# Designing a minibinder against (S)-2-haloacid dehalogenase

The target, (S)-2-haloacid dehalogenase from an Acetobacteraceae bacterium: MPQRPHAVICDVIGTLFPLDPLRAGLAGLGLPPAALEAWWAEALRDSFALAATGRFRPLRDMLETALDSLCRQYQVASEAPARRALLDGIATLPPAADAAACLDALLQSGIHAHVLTNGSAALTETMLRHARLRDSLGLVLSAEEIGLAKPREEAYRHAVQRTGIAPRRLVLVSAHPWDVHGAKAAGLMAAYVRRGQPFPPTLLPPDVEAEQLRDVAAVLAGLRG

The starting binder, 82 residues long: MKSPEDLLEDKQLDKFYRMIYKQIAERAKKWAEESDPEDRKRFLELAAELERLIDAKDYASLHKVKIEFVKFAREVDEKRDQ

Co-folded model of the target and the binder:
Amino acid sequence: MPQRPHAVICDVIGTLFPLDPLRAGLAGLGLPPAALEAWWAEALRDSFALAATGRFRPLRDMLETALDSLCRQYQVASEAPARRALLDGIATLPPAADAAACLDALLQSGIHAHVLTNGSAALTETMLRHARLRDSLGLVLSAEEIGLAKPREEAYRHAVQRTGIAPRRLVLVSAHPWDVHGAKAAGLMAAYVRRGQPFPPTLLPPDVEAEQLRDVAAVLAGLRG
Amino acid sequence: MKSPEDLLEDKQLDKFYRMIYKQIAERAKKWAEESDPEDRKRFLELAAELERLIDAKDYASLHKVKIEFVKFAREVDEKRDQ
Repeated sequence: MPQRPHAVICDVIGTLFPLDPLRAGLAGLGLPPAALEAWWAEALRDSFALAATGRFRPLRDMLETALDSLCRQYQVASEAPARRALLDGIATLPPAADAAACLDALLQSGIHAHVLTNGSAALTETMLRHARLRDSLGLVLSAEEIGLAKPREEAYRHAVQRTGIAPRRLVLVSAHPWDVHGAKAAGLMAAYVRRGQPFPPTLLPPDVEAEQLRDVAAVLAGLRG
Repeated sequence: MKSPEDLLEDKQLDKFYRMIYKQIAERAKKWAEESDPEDRKRFLELAAELERLIDAKDYASLHKVKIEFVKFAREVDEKRDQ
């Protein structure tokens, strides 16, 4: 049984803020329903290639390049301003319906909540304030600060260093299996938010998992301390 | 009797809590700067209480004040959207 954590570091894009609302914008560019997953997978694949070779580029650059590539793949003519507007829409994504309930549950249980993102700190601050979640969160930590994207160990160690919390009492909360794997490989605890997607057996397994964010918060709050 | 390693961990955790609550106090002051006089007064009261409790190392009371701050900030934010 894992010990009750002192704090969580939440993933932001795709976890606190699901990506599904972006489908309408992709459809408006003429892209098919599956384009969202393909877009994100291409951007992440390239981000991982950079990280694997000790390099870094801002997430916006990776997403913009992947979007342009996808438009060309589907032979869809799109104007640069329309693509930029879609990317700008990330700043105002609605949070997961239970994100506030999740953070409130952690707050009531005395577990401090922070974020760790591959996105910029500035974008993340904007997203959290727009969603009225900012004051429920402590540190906004970005992999840009160290120039190595998650799942590099250095990104998670940055969170350990900035919080001063031992890795075994710091839990990464994420809906992304690769992020859970990265945190586990770095020696942190990890909690997986399933949302109907089973955890792949090829990656290091989470310490806890549940279907939704609020359920993960409840599991963590119930751990013995 | 705690080991030297356990005592070091406790000192690091204390430093972390002090850092977090100082940041919350600064956020309350930021809210005060952006608020009308009545709400400003309340944010400044919360910031001062946080700072006092940090010095006293009263983490249970700090946590209660944090809960109050989050609730009040949300209420003020909702008023602005109306």

Binder helix 1 lies across target His6, His112, His114, Leu139 and Thr163. Binder helix 3 runs from target Leu107 toward Arg132, and both helices meet target Asp135. Every structure and outcome here is a computed prediction, with no measured affinity behind it.

Each mutant carries one binder mutation and is compared with the baseline, the best design so far.

## Where helices 1 and 3 cross the site

Is it true that M19F leaves binding unaffected? No, predicted binding drops sharply. Met19 in helix 1 packs against target Leu139, and so does phenylalanine. The contacts alone do not explain the loss, though a rigid ring may fit poorly where a flexible chain can adapt. Met19 stays.

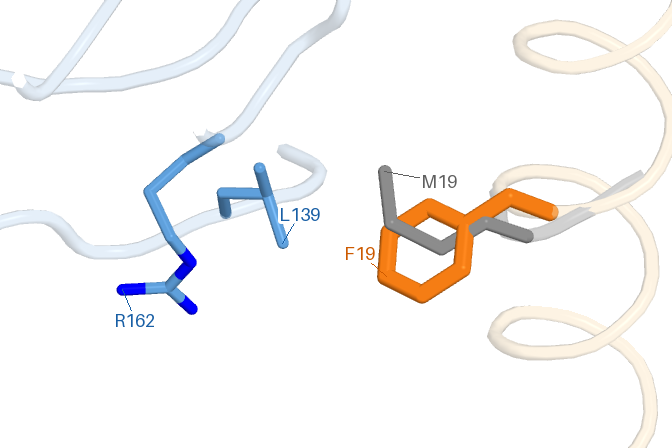
M19F near target Leu139 and Arg162, with the old side chain gray, the new one orange and target residues blue. These views use one predicted model apiece and draw its polar contacts as dashes; some don't hold up in repeat predictions, and the text doesn't count them.

Is I67F good or bad for binding? Bad, in the model. Ile67 in helix 3 rests on target Leu107 and Gln108, and phenylalanine also reaches Asp104. Despite some gains elsewhere, binder His63 and Lys66 lose their hydrogen bonds to the target, and Val70 leaves Leu107. The ring probably displaces its neighbors, so Ile67 is kept.

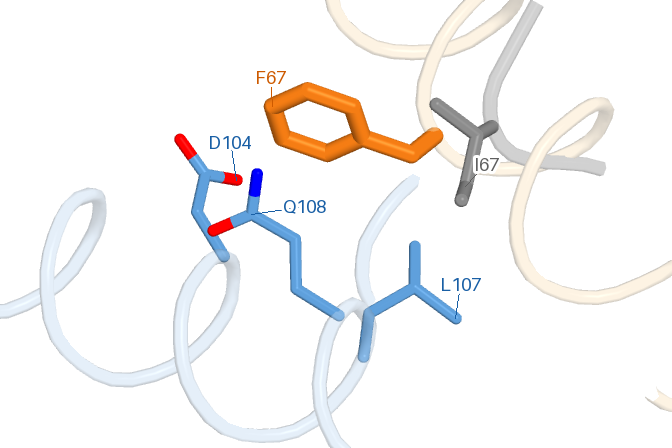
I67F with target Asp104, Leu107 and Gln108.

Does F16H hurt binding? No, it is predicted to help. Phe16 in helix 1 lies against target His112, His114, Thr163 and Ile165. Histidine gives up His112, keeps the others and hydrogen-bonds to the Thr163 backbone, while binder Trp31 gains packing on target Asp135. A smaller ring that can hydrogen-bond seems to suit this partly polar patch. This mutant becomes the baseline.

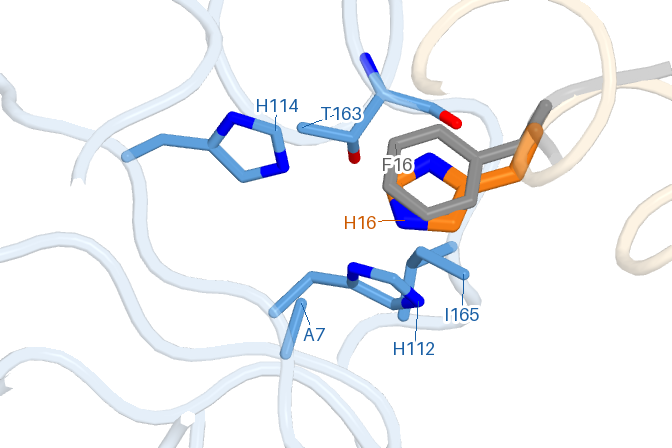
F16H among target Ala7, His112, His114, Thr163 and Ile165.

What does D6E do to affinity? It leaves predicted affinity about where it was. Neither aspartate nor glutamate at this helix 1 position keeps contact with the target, and the charge is the same. The baseline retains Asp6.

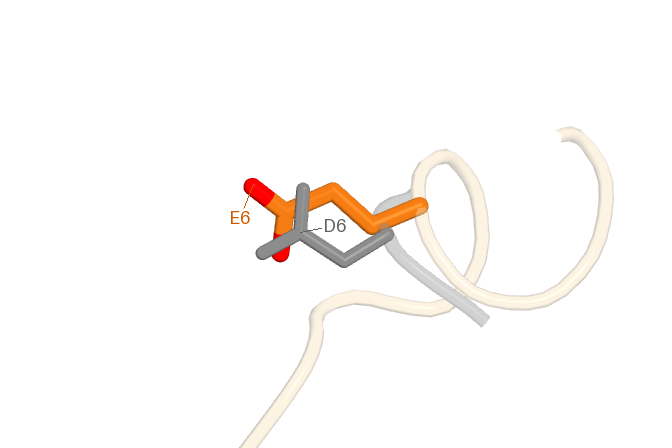
D6E, with no target residue close enough to draw.

## Around target Asp135 and Gly164

If we introduce F69V, does binding go down? Yes, predicted binding falls steeply. Phe69 in helix 3 packs against target Asp135, but the valine mutant cannot be placed reliably on the target, so its contacts are unknown. A short, branched side chain may leave a gap where the ring was. Phe69 stays.

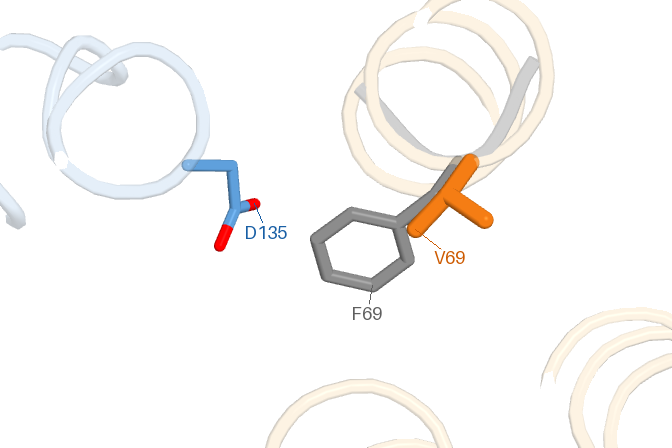
F69V beside target Asp135.

Would R27F leave binding unchanged? No, a large drop is predicted. Arg27 in helix 1, though close to the positive target Arg134, forms a salt bridge with Asp135 and a hydrogen bond to the Leu137 backbone. Phenylalanine merely leans on Arg134 and Asp135, and binder His16 loses its bond to target Thr163. Packing seems a poor substitute for these polar links, and Arg27 is retained.

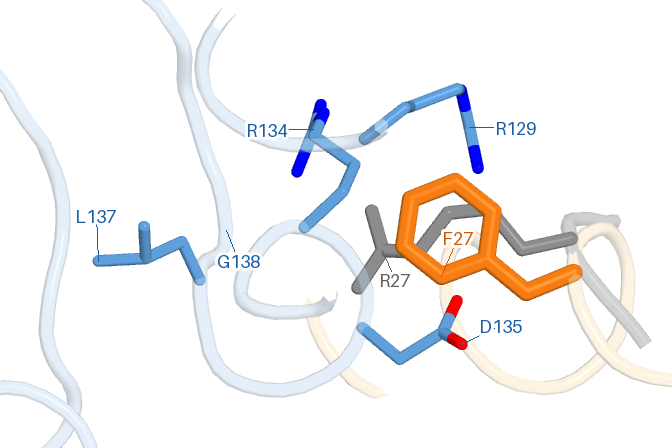
R27F with target Arg129, Arg134, Asp135, Leu137 and Gly138.

Is Q12I good or bad for binding? The prediction says bad. Gln12 in helix 1 only grazes target Gly164, as does isoleucine, so the contacts offer no explanation. A hydrophobic side chain may be unwelcome at this rim of the interface. The mutation is dropped.

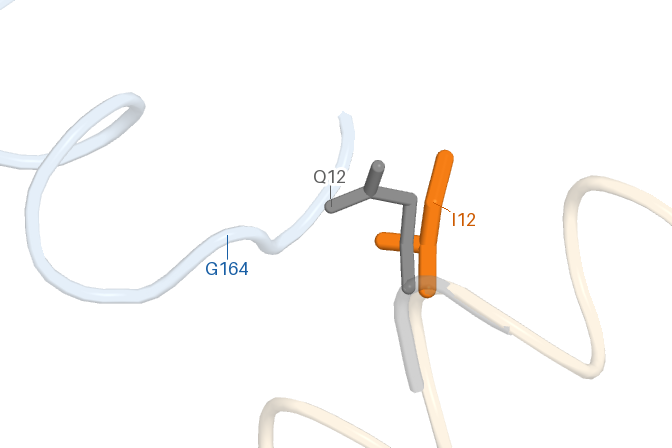
Q12I near target Gly164.

Does F69L hurt binding? Yes, severely, according to the model. As with valine, no dependable bound arrangement emerges to show what replaces the packing of Phe69 on target Asp135. Leucine is larger than valine and still hydrophobic, which suggests that the ring's full size or flat shape matters. Phe69 remains.

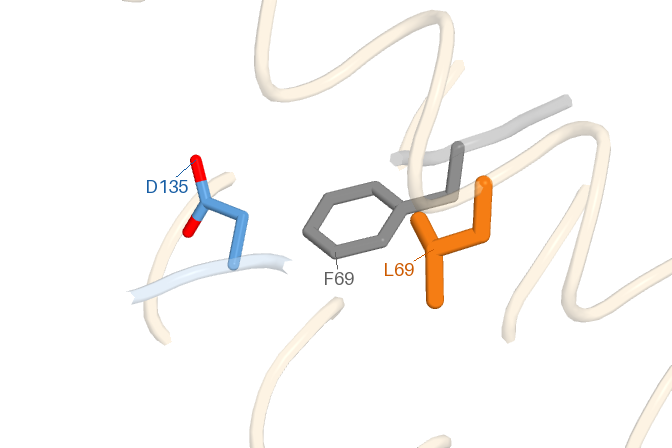
F69L beside target Asp135.

## Along helix 3

What does H63Y do to affinity? It reduces predicted affinity. Binder His63 touches target Leu107 and hydrogen-bonds to its backbone. Tyrosine packs against Leu107 and Gln108 but loses the bond, probably because its hydroxyl sits too far out to take over. The baseline keeps His63.

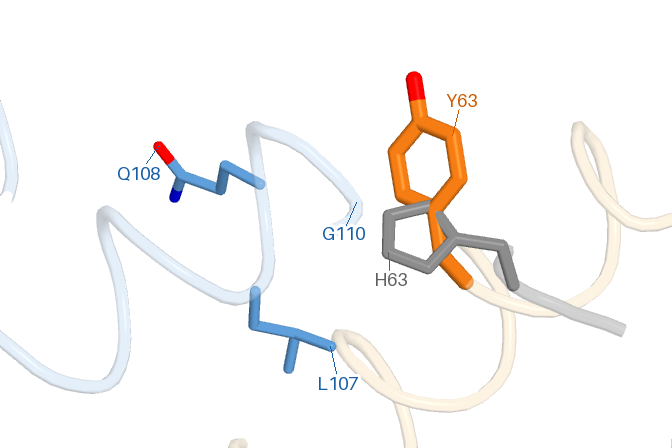
H63Y with target Leu107, Gln108 and Gly110.

If we introduce D77E, does binding go down? No, it is expected to hold steady. Both acidic side chains lie against target Arg132. The longer glutamate also approaches the negative Asp135, a repulsion that gains elsewhere may offset, such as a salt bridge from binder Glu9 to target Arg169. Asp77 stays.

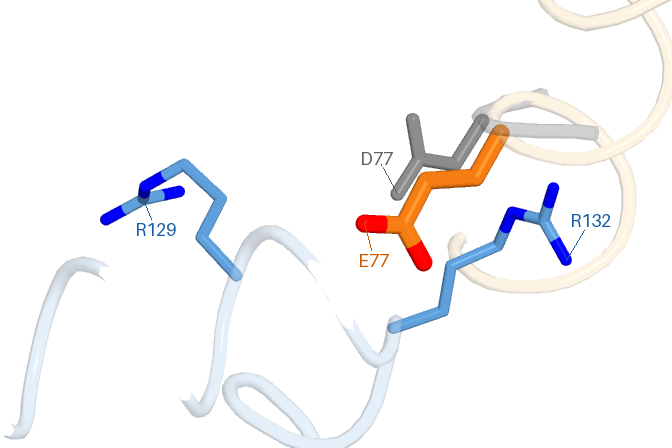
D77E near target Arg129 and Arg132.

Is it true that A73N has no effect on binding? No, computed binding is much weaker. Binder Ala73 packs against target Asp135. Asparagine hydrogen-bonds to that residue instead, while binder Glu78 loses contact with target Arg132. The space may be too tight for an amide, whatever bond it offers. Ala73 is kept.

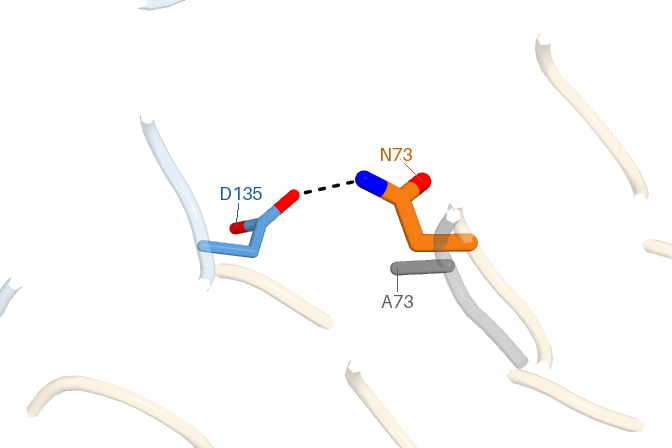
A73N beside target Asp135.

## The histidine patch and the interface edges

Is L13F good or bad for binding? It is predicted to be bad. Leucine and phenylalanine at this helix 1 position both rest on target His6, and the mutant even adds contacts elsewhere, including binder Met19 with target Thr163. The contacts do not account for the decline, and Leu13 stays.

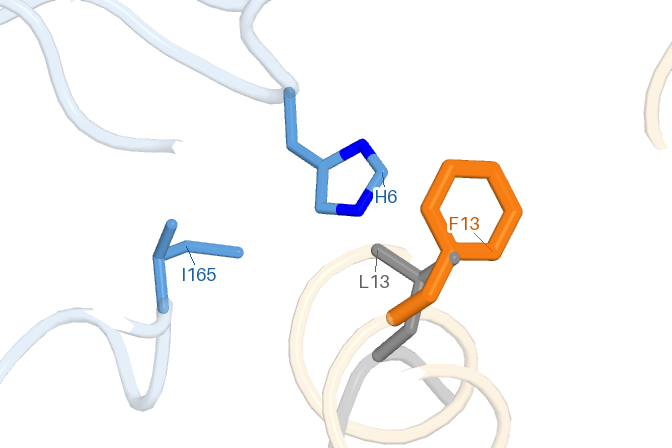
L13F with target His6 and Ile165.

Does K66Q hurt binding? No, modelled binding improves. Like Lys66 in helix 3, glutamine packs against target Leu107 and hydrogen-bonds to His112. The gains lie elsewhere: binder Glu9 pairs with target Arg169, His16 bonds to target His112, and His63 touches target Gly110. A shorter, neutral side chain may let the interface settle better. This mutant, carrying F16H and K66Q, is the new baseline.

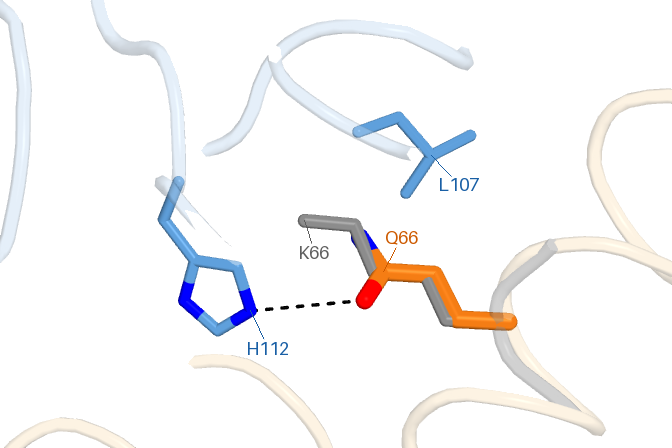
K66Q with target Leu107 and His112.

What does E9A do to affinity? It lowers it, in the prediction. Glu9 in helix 1 hydrogen-bonds to target His6 and forms a salt bridge with Arg169. Alanine has neither the reach nor the charge and makes no lasting contact, which likely explains the loss. Glu9 is retained.

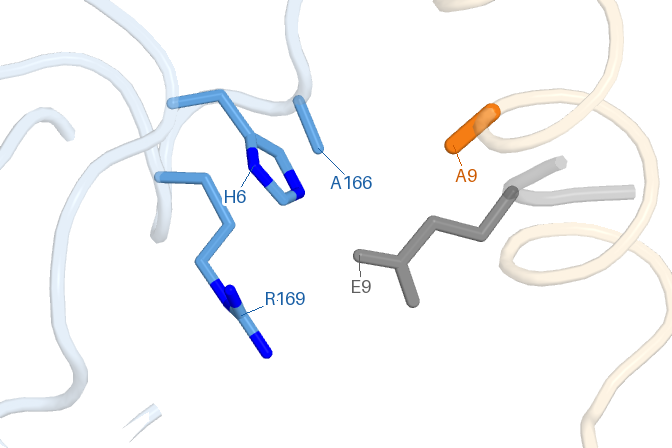
E9A near target His6, Ala166 and Arg169.

If we introduce H63N, does binding go down? No, predicted binding is essentially unchanged. Asparagine preserves the hydrogen bond from helix 3 to the target Leu107 backbone, although it loses the contact with Gly110 and binder Gln66 lets go of target His112. Set beside the tyrosine mutant, this suggests that the backbone bond matters more than a ring. His63 stays.

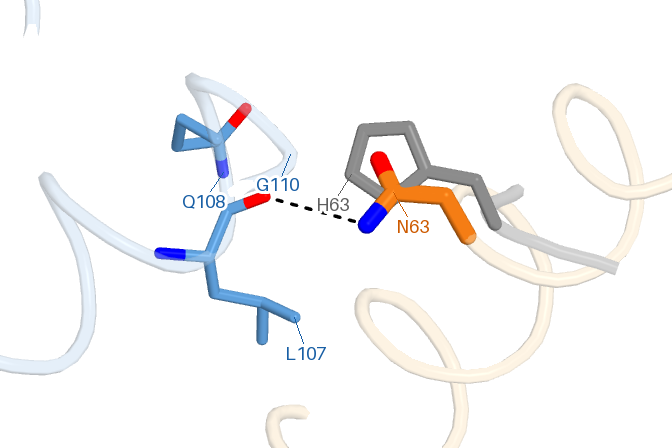
H63N with target Leu107, Gln108 and Gly110.

Would K2P leave binding unaffected? Yes, essentially, as modelled. Position 2 lies in the binder's N-terminal loop, where neither lysine nor proline steadily touches the target. Binder Asp81 gains packing on target Arg132 without evident benefit, and the mutation is not carried forward.

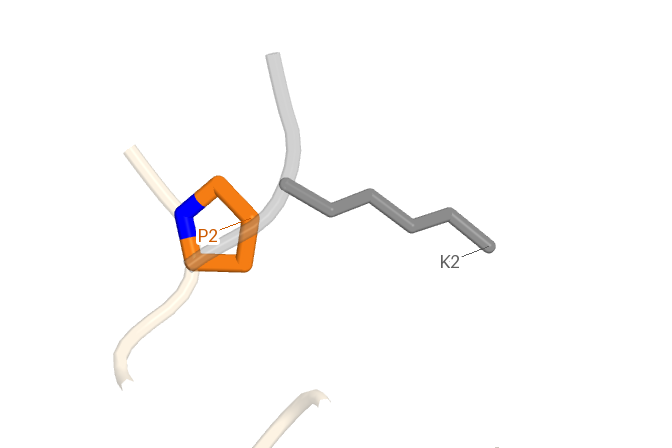
K2P, with no target residue near enough to show.

## What this target wants

The best design combines F16H and K66Q. It has a confidently modelled interface and is predicted to bind far better than the starting binder.

Its sequence: MKSPEDLLEDKQLDKHYRMIYKQIAERAKKWAEESDPEDRKRFLELAAELERLIDAKDYASLHKVQIEFVKFAREVDEKRDQ

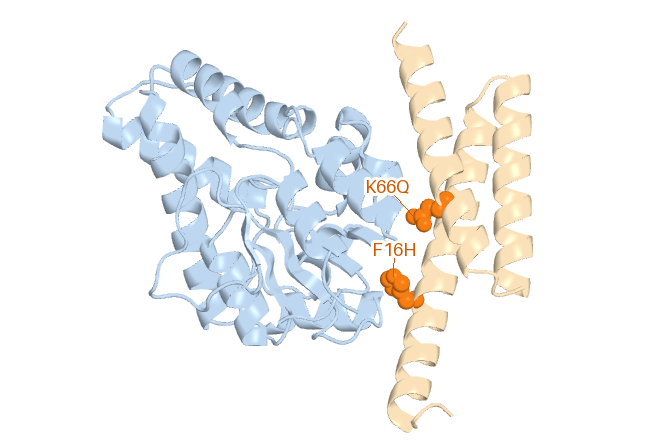
The final complex, with the target pale blue, the binder pale orange and the F16H and K66Q side chains as orange spheres.

Around target His112, the predictions favor neutral side chains that can hydrogen-bond: histidine at binder position 16, which also reaches the Thr163 backbone, and glutamine at 66. They also favor glutamate at 9 for target His6 and Arg169, and histidine or asparagine at 63 for the Leu107 backbone.

The region around target Asp135 looks especially demanding. There the predictions favor arginine at binder position 27, an aromatic ring at 69 and a small alanine at 73. Either acidic residue serves at 77, facing target Arg132.

Binder Leu13, Met19 and Ile67 supply hydrophobic packing, and each does better in the models than phenylalanine. The predictions argue against adding bulky rings at these positions, shrinking Phe69, removing the polar links at 9, 27 and 63, or putting isoleucine at the rim in place of Gln12. An extra contact is not enough to make a better design when the side chain fits its surroundings poorly.